# Mutating an antibody Fv against a bacterial DUF4248 protein

The target is a bacterial DUF4248 domain-containing protein.

Target sequence: MEIEPRSYGKSELAMLYFPKSDPSAALKRLNRWIDNISELKLCLEECHTKKAAKYWSRKQVILITYYLGEP

Starting Fv, numbered sequentially along each chain: VH: QITLKESGPTLVKPTQTLTLTCSFSGFSMSDNRIAVGWIRQPPGKALEWLALILLGDLAFHTTSLKTRLTISKDTSKNQVVLTMTNMDPVDTATYYCARTDYDTSNSMAAFDIWGQGTTVTVSS VL: ELVLTQPPSVSAAPGQKVTISCSGSSSNIGRLDVSWYQQLPGTAPKLLIYDSNKRASGIPDRFSGSKSGTSATLGITGLQTGDEADYYCGTFDSSLFAVVFGGGTELTVL

Computed backbone of the complex, before any changes:
Amino acid sequence: MEIEPRSYGKSELAMLYFPKSDPSAALKRLNRWIDNISELKLCLEECHTKKAAKYWSRKQVILITYYLGEP
Amino acid sequence: QITLKESGPTLVKPTQTLTLTCSFSGFSMSDNRIAVGWIRQPPGKALEWLALILLGDLAFHTTSLKTRLTISKDTSKNQVVLTMTNMDPVDTATYYCARTDYDTSNSMAAFDIWGQGTTVTVSS
Amino acid sequence: ELVLTQPPSVSAAPGQKVTISCSGSSSNIGRLDVSWYQQLPGTAPKLLIYDSNKRASGIPDRFSGSKSGTSATLGITGLQTGDEADYYCGTFDSSLFAVVFGGGTELTVL
Repeated sequence: MEIEPRSYGKSELAMLYFPKSDPSAALKRLNRWIDNISELKLCLEECHTKKAAKYWSRKQVILITYYLGEP
Repeated sequence: QITLKESGPTLVKPTQTLTLTCSFSGFSMSDNRIAVGWIRQPPGKALEWLALILLGDLAFHTTSLKTRLTISKDTSKNQVVLTMTNMDPVDTATYYCARTDYDTSNSMAAFDIWGQGTTVTVSS
Repeated sequence: ELVLTQPPSVSAAPGQKVTISCSGSSSNIGRLDVSWYQQLPGTAPKLLIYDSNKRASGIPDRFSGSKSGTSATLGITGLQTGDEADYYCGTFDSSLFAVVFGGGTELTVL
């Protein structure tokens, strides 16, 4: 399944990767996958978004799909 | 077999714009785990990374040349294009395109396949 | 100037061992993996080591890589005259949001 290169809600994107999980569980799992890839984690941090932000920017979504692959 | 080949002018005059094309085969950039980049090497000097492009047209450029560089791709033609404006004699170098494949390496900085390079001379 | 520092040259006799260092920082080698390239005279660079310690396809096991702290090391044992080349380290730098290469090391086999 292809991910459009646009901004997504963090739970919204996670539900595309884990559609059978509830939003909170999906997000927790996606964050765990991100945390296991140091280059991705550092690139996402350098995009200067606050940790509490509810959205991934377009740039961040492209990076996530590059490192994790498409769902 | 995976190959990349650089093409473009070998001689440009100062102030002109250089356009180089990387034509590749054996893989597609429609794969979200492939990146293609450009690296140059002035005669007798070190490798210098210039730019890299991912799926979705996200591009990264070396900071010192960011305003002079544009990198783009045409996935249907298996091509990546580098444009560098305002060429100067110090830009005389061999220009390589190379790919990185995240399915092999966990870094976008690990270039596993390189083109043979094309030498560009900038002279009046 | 260069983000990654390498010795300009190293030398050793055939059959000997040599190491080539690559010194970086916490924004690159300290937290991210390193690759190593061999460039034989007149040719394009060739990937030797990726992910700091993994050999690329077709690379003999006398080539090895490691890293510790903010430095990485390429090791070459059983030196052969065909190993005379320039060697480069490379990595991603998170503060520059860019790929960086070392200045290169010329290996001479005497």

Every structure here, and every gain, loss or tie, is computed rather than measured.

## Heavy-chain R33V

Valine replaces heavy-chain Arg33, which hydrogen-bonds from CDR-H1 to the backbone of target Tyr67 and Leu68. The modelled interface deteriorates sharply, so the starting Fv remains the running best. No reliable pose emerges, possibly because valine's short, nonpolar side chain cannot supply those bonds.

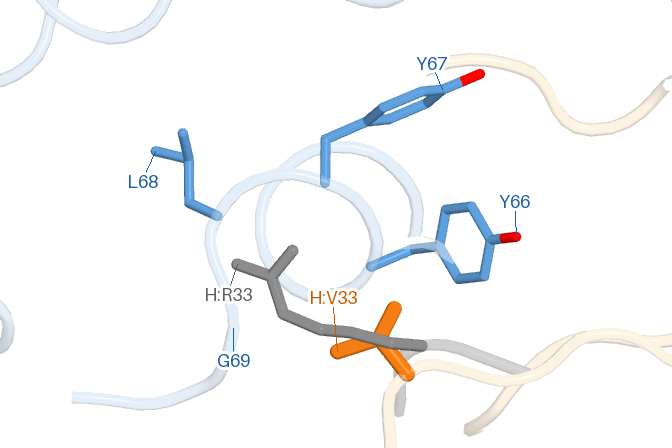
Heavy-chain R33V beside target Tyr67 and Leu68, with the old side chain gray, the new one orange and target residues blue. Dashes in these pictures mark polar contacts in a single prediction; some don't hold up in repeat predictions, and the text doesn't count them.

## Heavy-chain R33N

The same backbone-bonding arginine now becomes asparagine. This design greatly underperforms the running best in silico and has no dependable placement. Asparagine can donate hydrogen bonds, so arginine's reach or charge probably matters too.

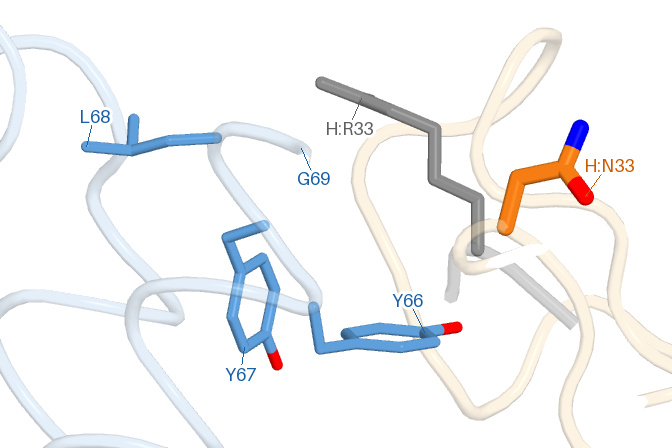
Heavy-chain R33N, overlaid on the earlier pose, near target Tyr67 and Leu68.

## Heavy-chain M108L

Leucine replaces heavy-chain Met108 in CDR-H3, which lies against target Tyr66 and Tyr67 and hydrogen-bonds through its backbone to target Glu39. The modelled interface deteriorates badly. The pose is uncertain, but branched leucine may fit poorly where flexible methionine can adapt.

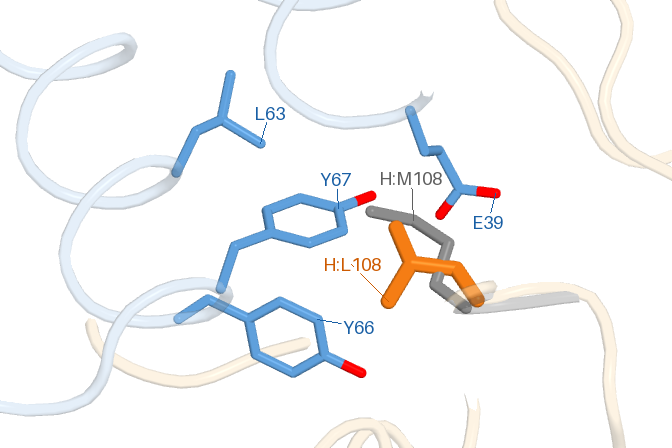
Heavy-chain M108L, overlaid on the earlier pose, near target Glu39, Tyr66 and Tyr67.

## Light-chain F97Q

Light-chain Phe97 in CDR-L3, which touches target Cys43, Glu46 and Lys59, becomes glutamine. The design outperforms the start in silico by a wide margin and becomes the running best.

Gln97 keeps the contact with target Glu46, and its polar amide probably suits this charged patch better than an aromatic ring. Elsewhere, heavy-chain Arg33 adds contacts with target Gly69 and the Tyr66 backbone. Target Arg58 trades its hydrogen bond to heavy-chain Gly56 for a salt bridge with heavy-chain Asp57.

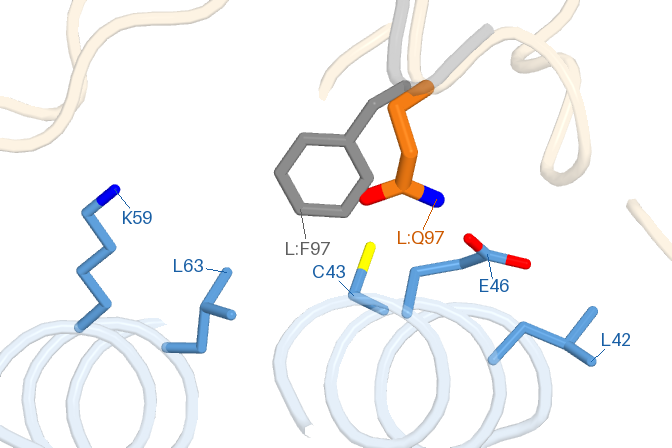
Light-chain F97Q beside target Cys43, Glu46 and Lys59.

## Heavy-chain N32V/L55W

Heavy-chain Asn32, now hydrogen-bonded to target Glu70, becomes valine, while Leu55 in CDR-H2, which lacks a stable target contact, becomes tryptophan. The modelled interface improves, and both mutations carry forward.

Val32 rests against target Gly69 and Glu70. Trp55 spreads across target Ile3, Glu4, Pro5, Ile62 and Thr65, hydrogen-bonding to Thr65 and the Ile62 backbone. Target Arg58 switches back to heavy-chain Gly56. The newly covered surface plausibly helps, although neither mutation is tested alone.

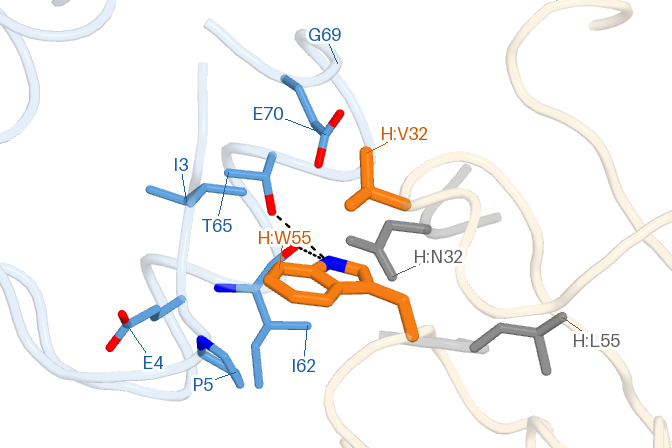
Heavy-chain N32V/L55W with target Pro5, Ile62, Thr65, Gly69 and Glu70.

## Heavy-chain V32T/R33Q

Threonine replaces heavy-chain Val32, which touches target Gly69 and Glu70, and glutamine replaces neighbouring Arg33, which also meets Gly69. In silico, the pair severely underperforms the running best. No trustworthy pose results. Losing arginine is the likelier cause, given the earlier mutations there, but threonine may contribute.

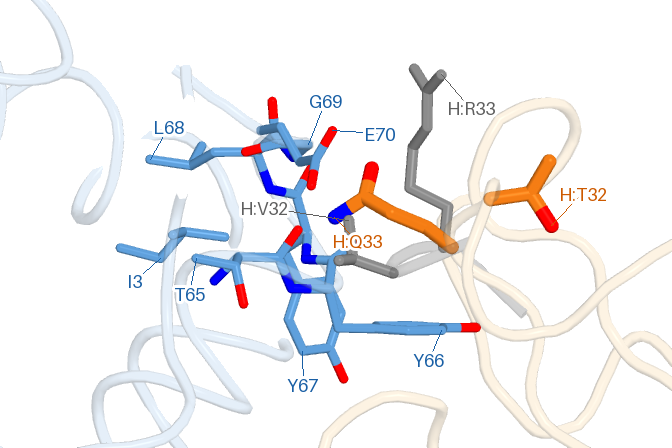
Heavy-chain V32T/R33Q, overlaid on the earlier pose, near target Gly69 and Glu70.

## Heavy-chain G56I

Heavy-chain Gly56, whose backbone hydrogen-bonds to target Arg58, becomes isoleucine. The modelled interface deteriorates steeply, and the Fv cannot be placed with confidence. A side chain here may crowd the target or distort CDR-H2.

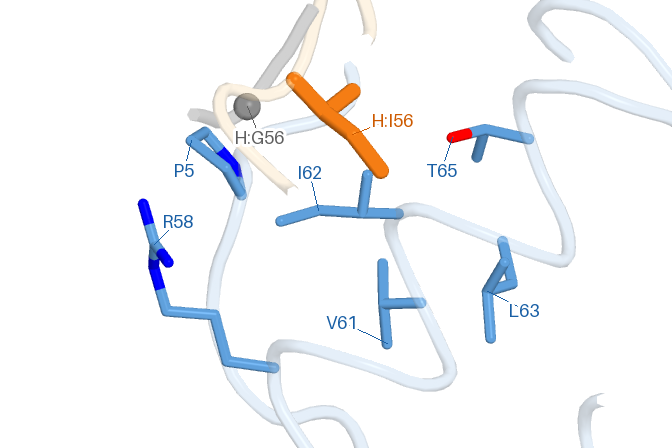
Heavy-chain G56I, overlaid on the earlier pose, near target Pro5, Arg58 and Ile62.

## Heavy-chain V32T/M108R

Heavy-chain Val32, against target Gly69 and Glu70, becomes threonine. Heavy-chain Met108, currently contacting target Glu39 and Tyr67, becomes arginine. The design underperforms in silico and is set aside.

Thr32 touches target Thr65 and Glu70 and hydrogen-bonds to the Thr65 backbone. Arg108 keeps the backbone bond to target Glu39, adds a salt bridge to it, and meets target Tyr66 and Tyr67. The new bonds may not repay the cost of burying polar groups, though either mutation could be responsible.

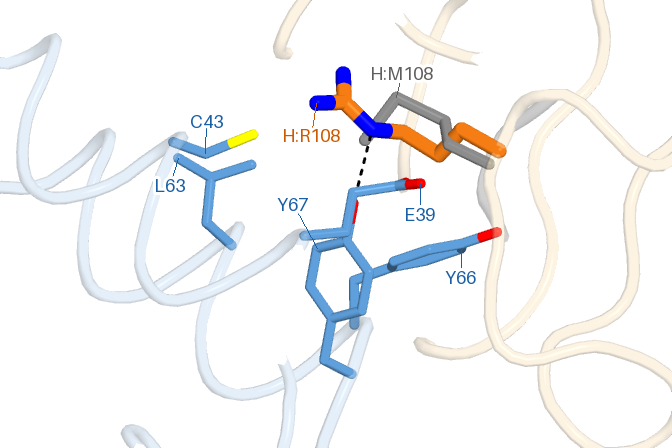
Heavy-chain M108R beside target Glu39, Tyr66 and Tyr67.

## Heavy-chain G56Q/light-chain Q97V

Glutamine replaces heavy-chain Gly56, the backbone partner of target Arg58, and valine replaces light-chain Gln97, which touches target Cys43 and Glu46. Relative to the running best, the modelled interface deteriorates.

Val97 retains only the Glu46 contact. Gln56 lies against target Pro5 and Ile62, while heavy-chain Trp55 loses target Ile3, Pro5 and its hydrogen bond to Thr65. Gln56 may be crowding the tryptophan, but the effects of the two mutations cannot be separated.

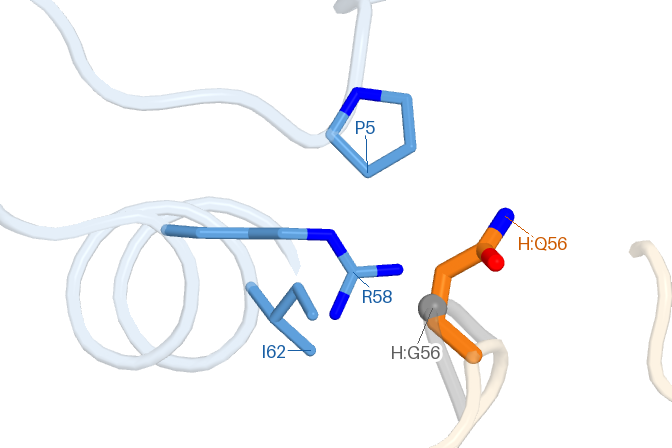
Heavy-chain G56Q with target Pro5, Arg58 and Ile62.

## Heavy-chain D101N

Heavy-chain Asp101 in CDR-H3, which makes no persistent target contact, becomes asparagine. This design outperforms the running best in silico and takes its place. Asn101 likewise has no lasting partner, and heavy-chain Tyr102 loses contact with target Tyr66 and Tyr67. The mutation removes a negative charge, but the contacts do not explain the gain.

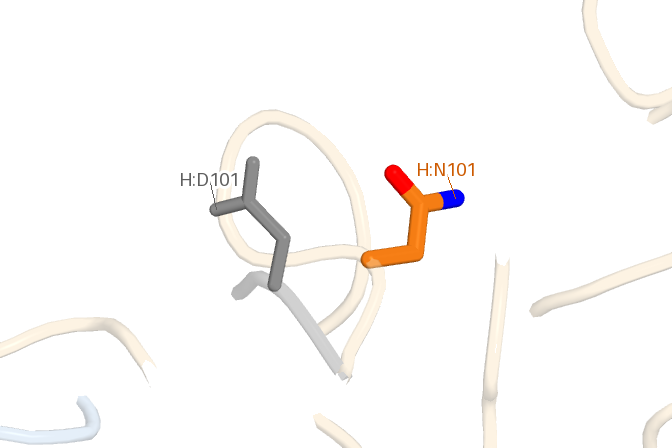
Heavy-chain D101N, with no target residue close enough to draw.

## Heavy-chain L54M/light-chain R31N

Heavy-chain Leu54, against target Ile62 and Tyr66, becomes methionine, and light-chain Arg31, against target Leu42, becomes asparagine. A large deterioration of the modelled interface follows.

The pose shifts: Met54 keeps only target Tyr66, Asn31 merely grazes target Ser38 and Leu42, and heavy-chain Val32 and Arg33 lose target Gly69. Poorer packing at either mutated site could unseat the Fv.

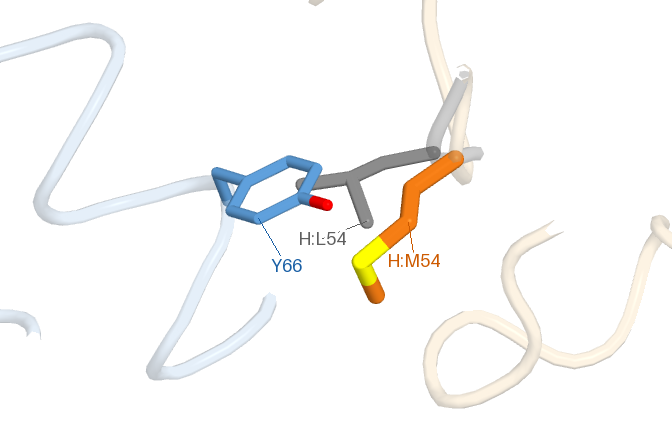
Heavy-chain L54M near target Tyr66, with the old binder overlaid on the new pose.

## Heavy-chain V32M

Methionine replaces heavy-chain Val32, which now touches target Thr65, Gly69 and Glu70. The modelled interface is essentially unchanged, so valine stays. Met32 exchanges target Gly69 for Ile3, while heavy-chain Trp55 gives up Ile3, suggesting that contact is simply redistributed.

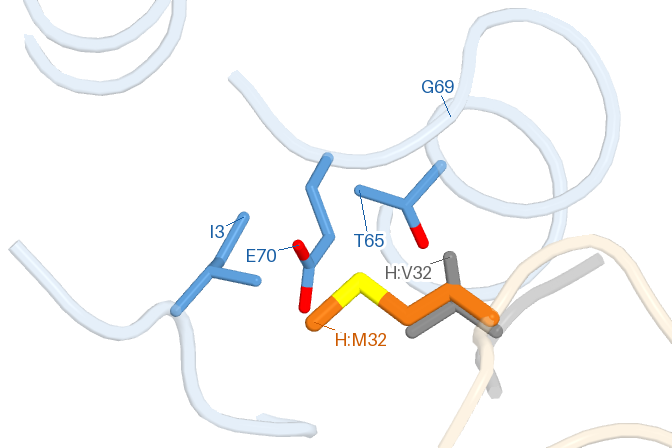
Heavy-chain V32M among target Ile3, Thr65, Gly69 and Glu70.

## Heavy-chain R33L

Heavy-chain Arg33, resting on target Gly69, becomes leucine. The design underperforms heavily in silico and yields no credible pose. Hydrophobic bulk apparently cannot replace a long, positive side chain at the end of this target helix.

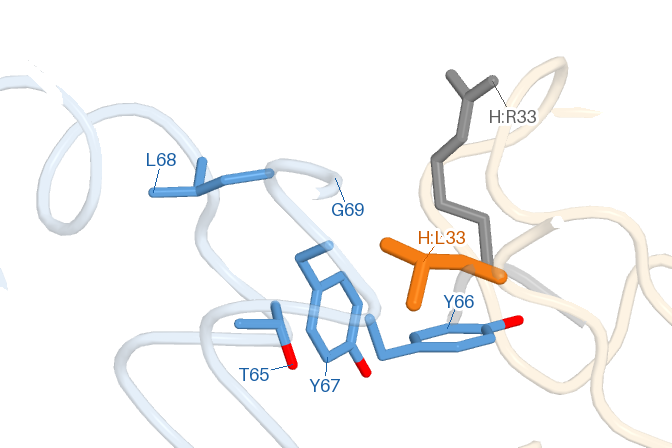
Heavy-chain R33L, overlaid on the earlier pose, near target Tyr67, Leu68 and Gly69.

## Heavy-chain L54I

Isoleucine replaces heavy-chain Leu54, which lies against target Ile62 and Tyr66. The modelled interface improves, giving a new running best.

Ile54 keeps the same partners. Heavy-chain Trp55 gains target Tyr66, and heavy-chain Tyr102 regains target Tyr66 and Tyr67, although other contacts lapse, including the tryptophan's hydrogen bond to target Thr65. Branching nearer the backbone may settle neighbouring side chains around the target tyrosines.

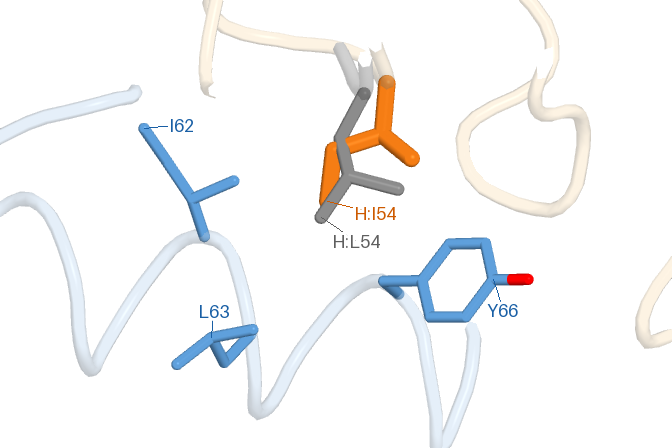
Heavy-chain L54I beside target Ile62, Leu63 and Tyr66.

## Heavy-chain A35S

Heavy-chain Ala35, which only brushes target Tyr66, becomes serine. The design roughly matches the running best in silico, and alanine is retained. Ser35 holds no consistent target contact, so its hydroxyl probably adds little.

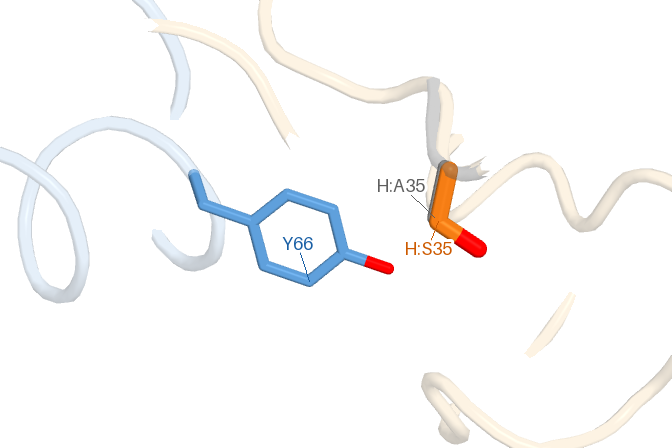
Heavy-chain A35S near target Tyr66.

## The final design and what the target favors

The best design combines heavy-chain N32V/L54I/L55W/D101N with light-chain F97Q. It far outperforms the start in silico, and its interface is predicted with confidence.

Final Fv: VH: QITLKESGPTLVKPTQTLTLTCSFSGFSMSDVRIAVGWIRQPPGKALEWLALIIWGDLAFHTTSLKTRLTISKDTSKNQVVLTMTNMDPVDTATYYCARTNYDTSNSMAAFDIWGQGTTVTVSS VL: ELVLTQPPSVSAAPGQKVTISCSGSSSNIGRLDVSWYQQLPGTAPKLLIYDSNKRASGIPDRFSGSKSGTSATLGITGLQTGDEADYYCGTFDSSLQAVVFGGGTELTVL

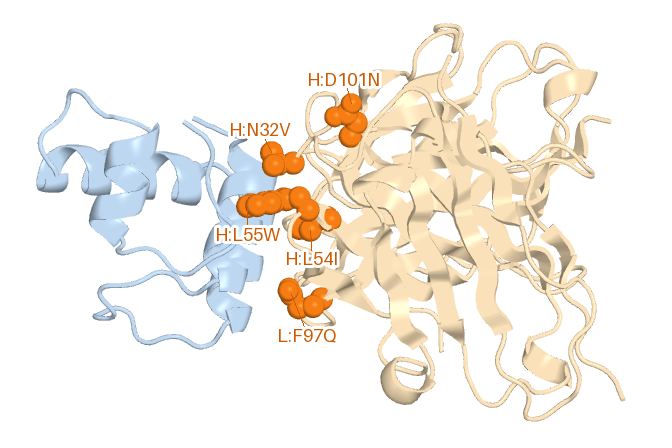
The final complex, with the target pale blue, the binder pale orange and side chains that differ from the start as orange spheres.

The predictions favor a heavy chain that covers the target helix from Arg58 to Leu68. Heavy-chain Ile54, Leu58, Tyr102 and flexible Met108 supply hydrophobic packing, Arg33 bonds to the backbone at the helix end, and Gly56 appears to leave needed room. Heavy-chain Trp55 is favored together with valine or methionine at position 32, and asparagine is preferred to aspartate at 101.

On the other target helix, Glu39 takes hydrogen bonds from heavy-chain Ser107 and the Met108 backbone. Light-chain Arg31, Leu32, Phe92 and Ser94 cover the face around target Glu39 and Leu42, and polar light-chain Gln97 is much preferred to phenylalanine beside target Glu46.

The predictions argue most clearly against replacing heavy-chain Arg33, Gly56 or Met108. They also disfavor heavy-chain L54M paired with light-chain R31N, and they caution against judging a design by its added hydrogen bonds or salt bridges alone.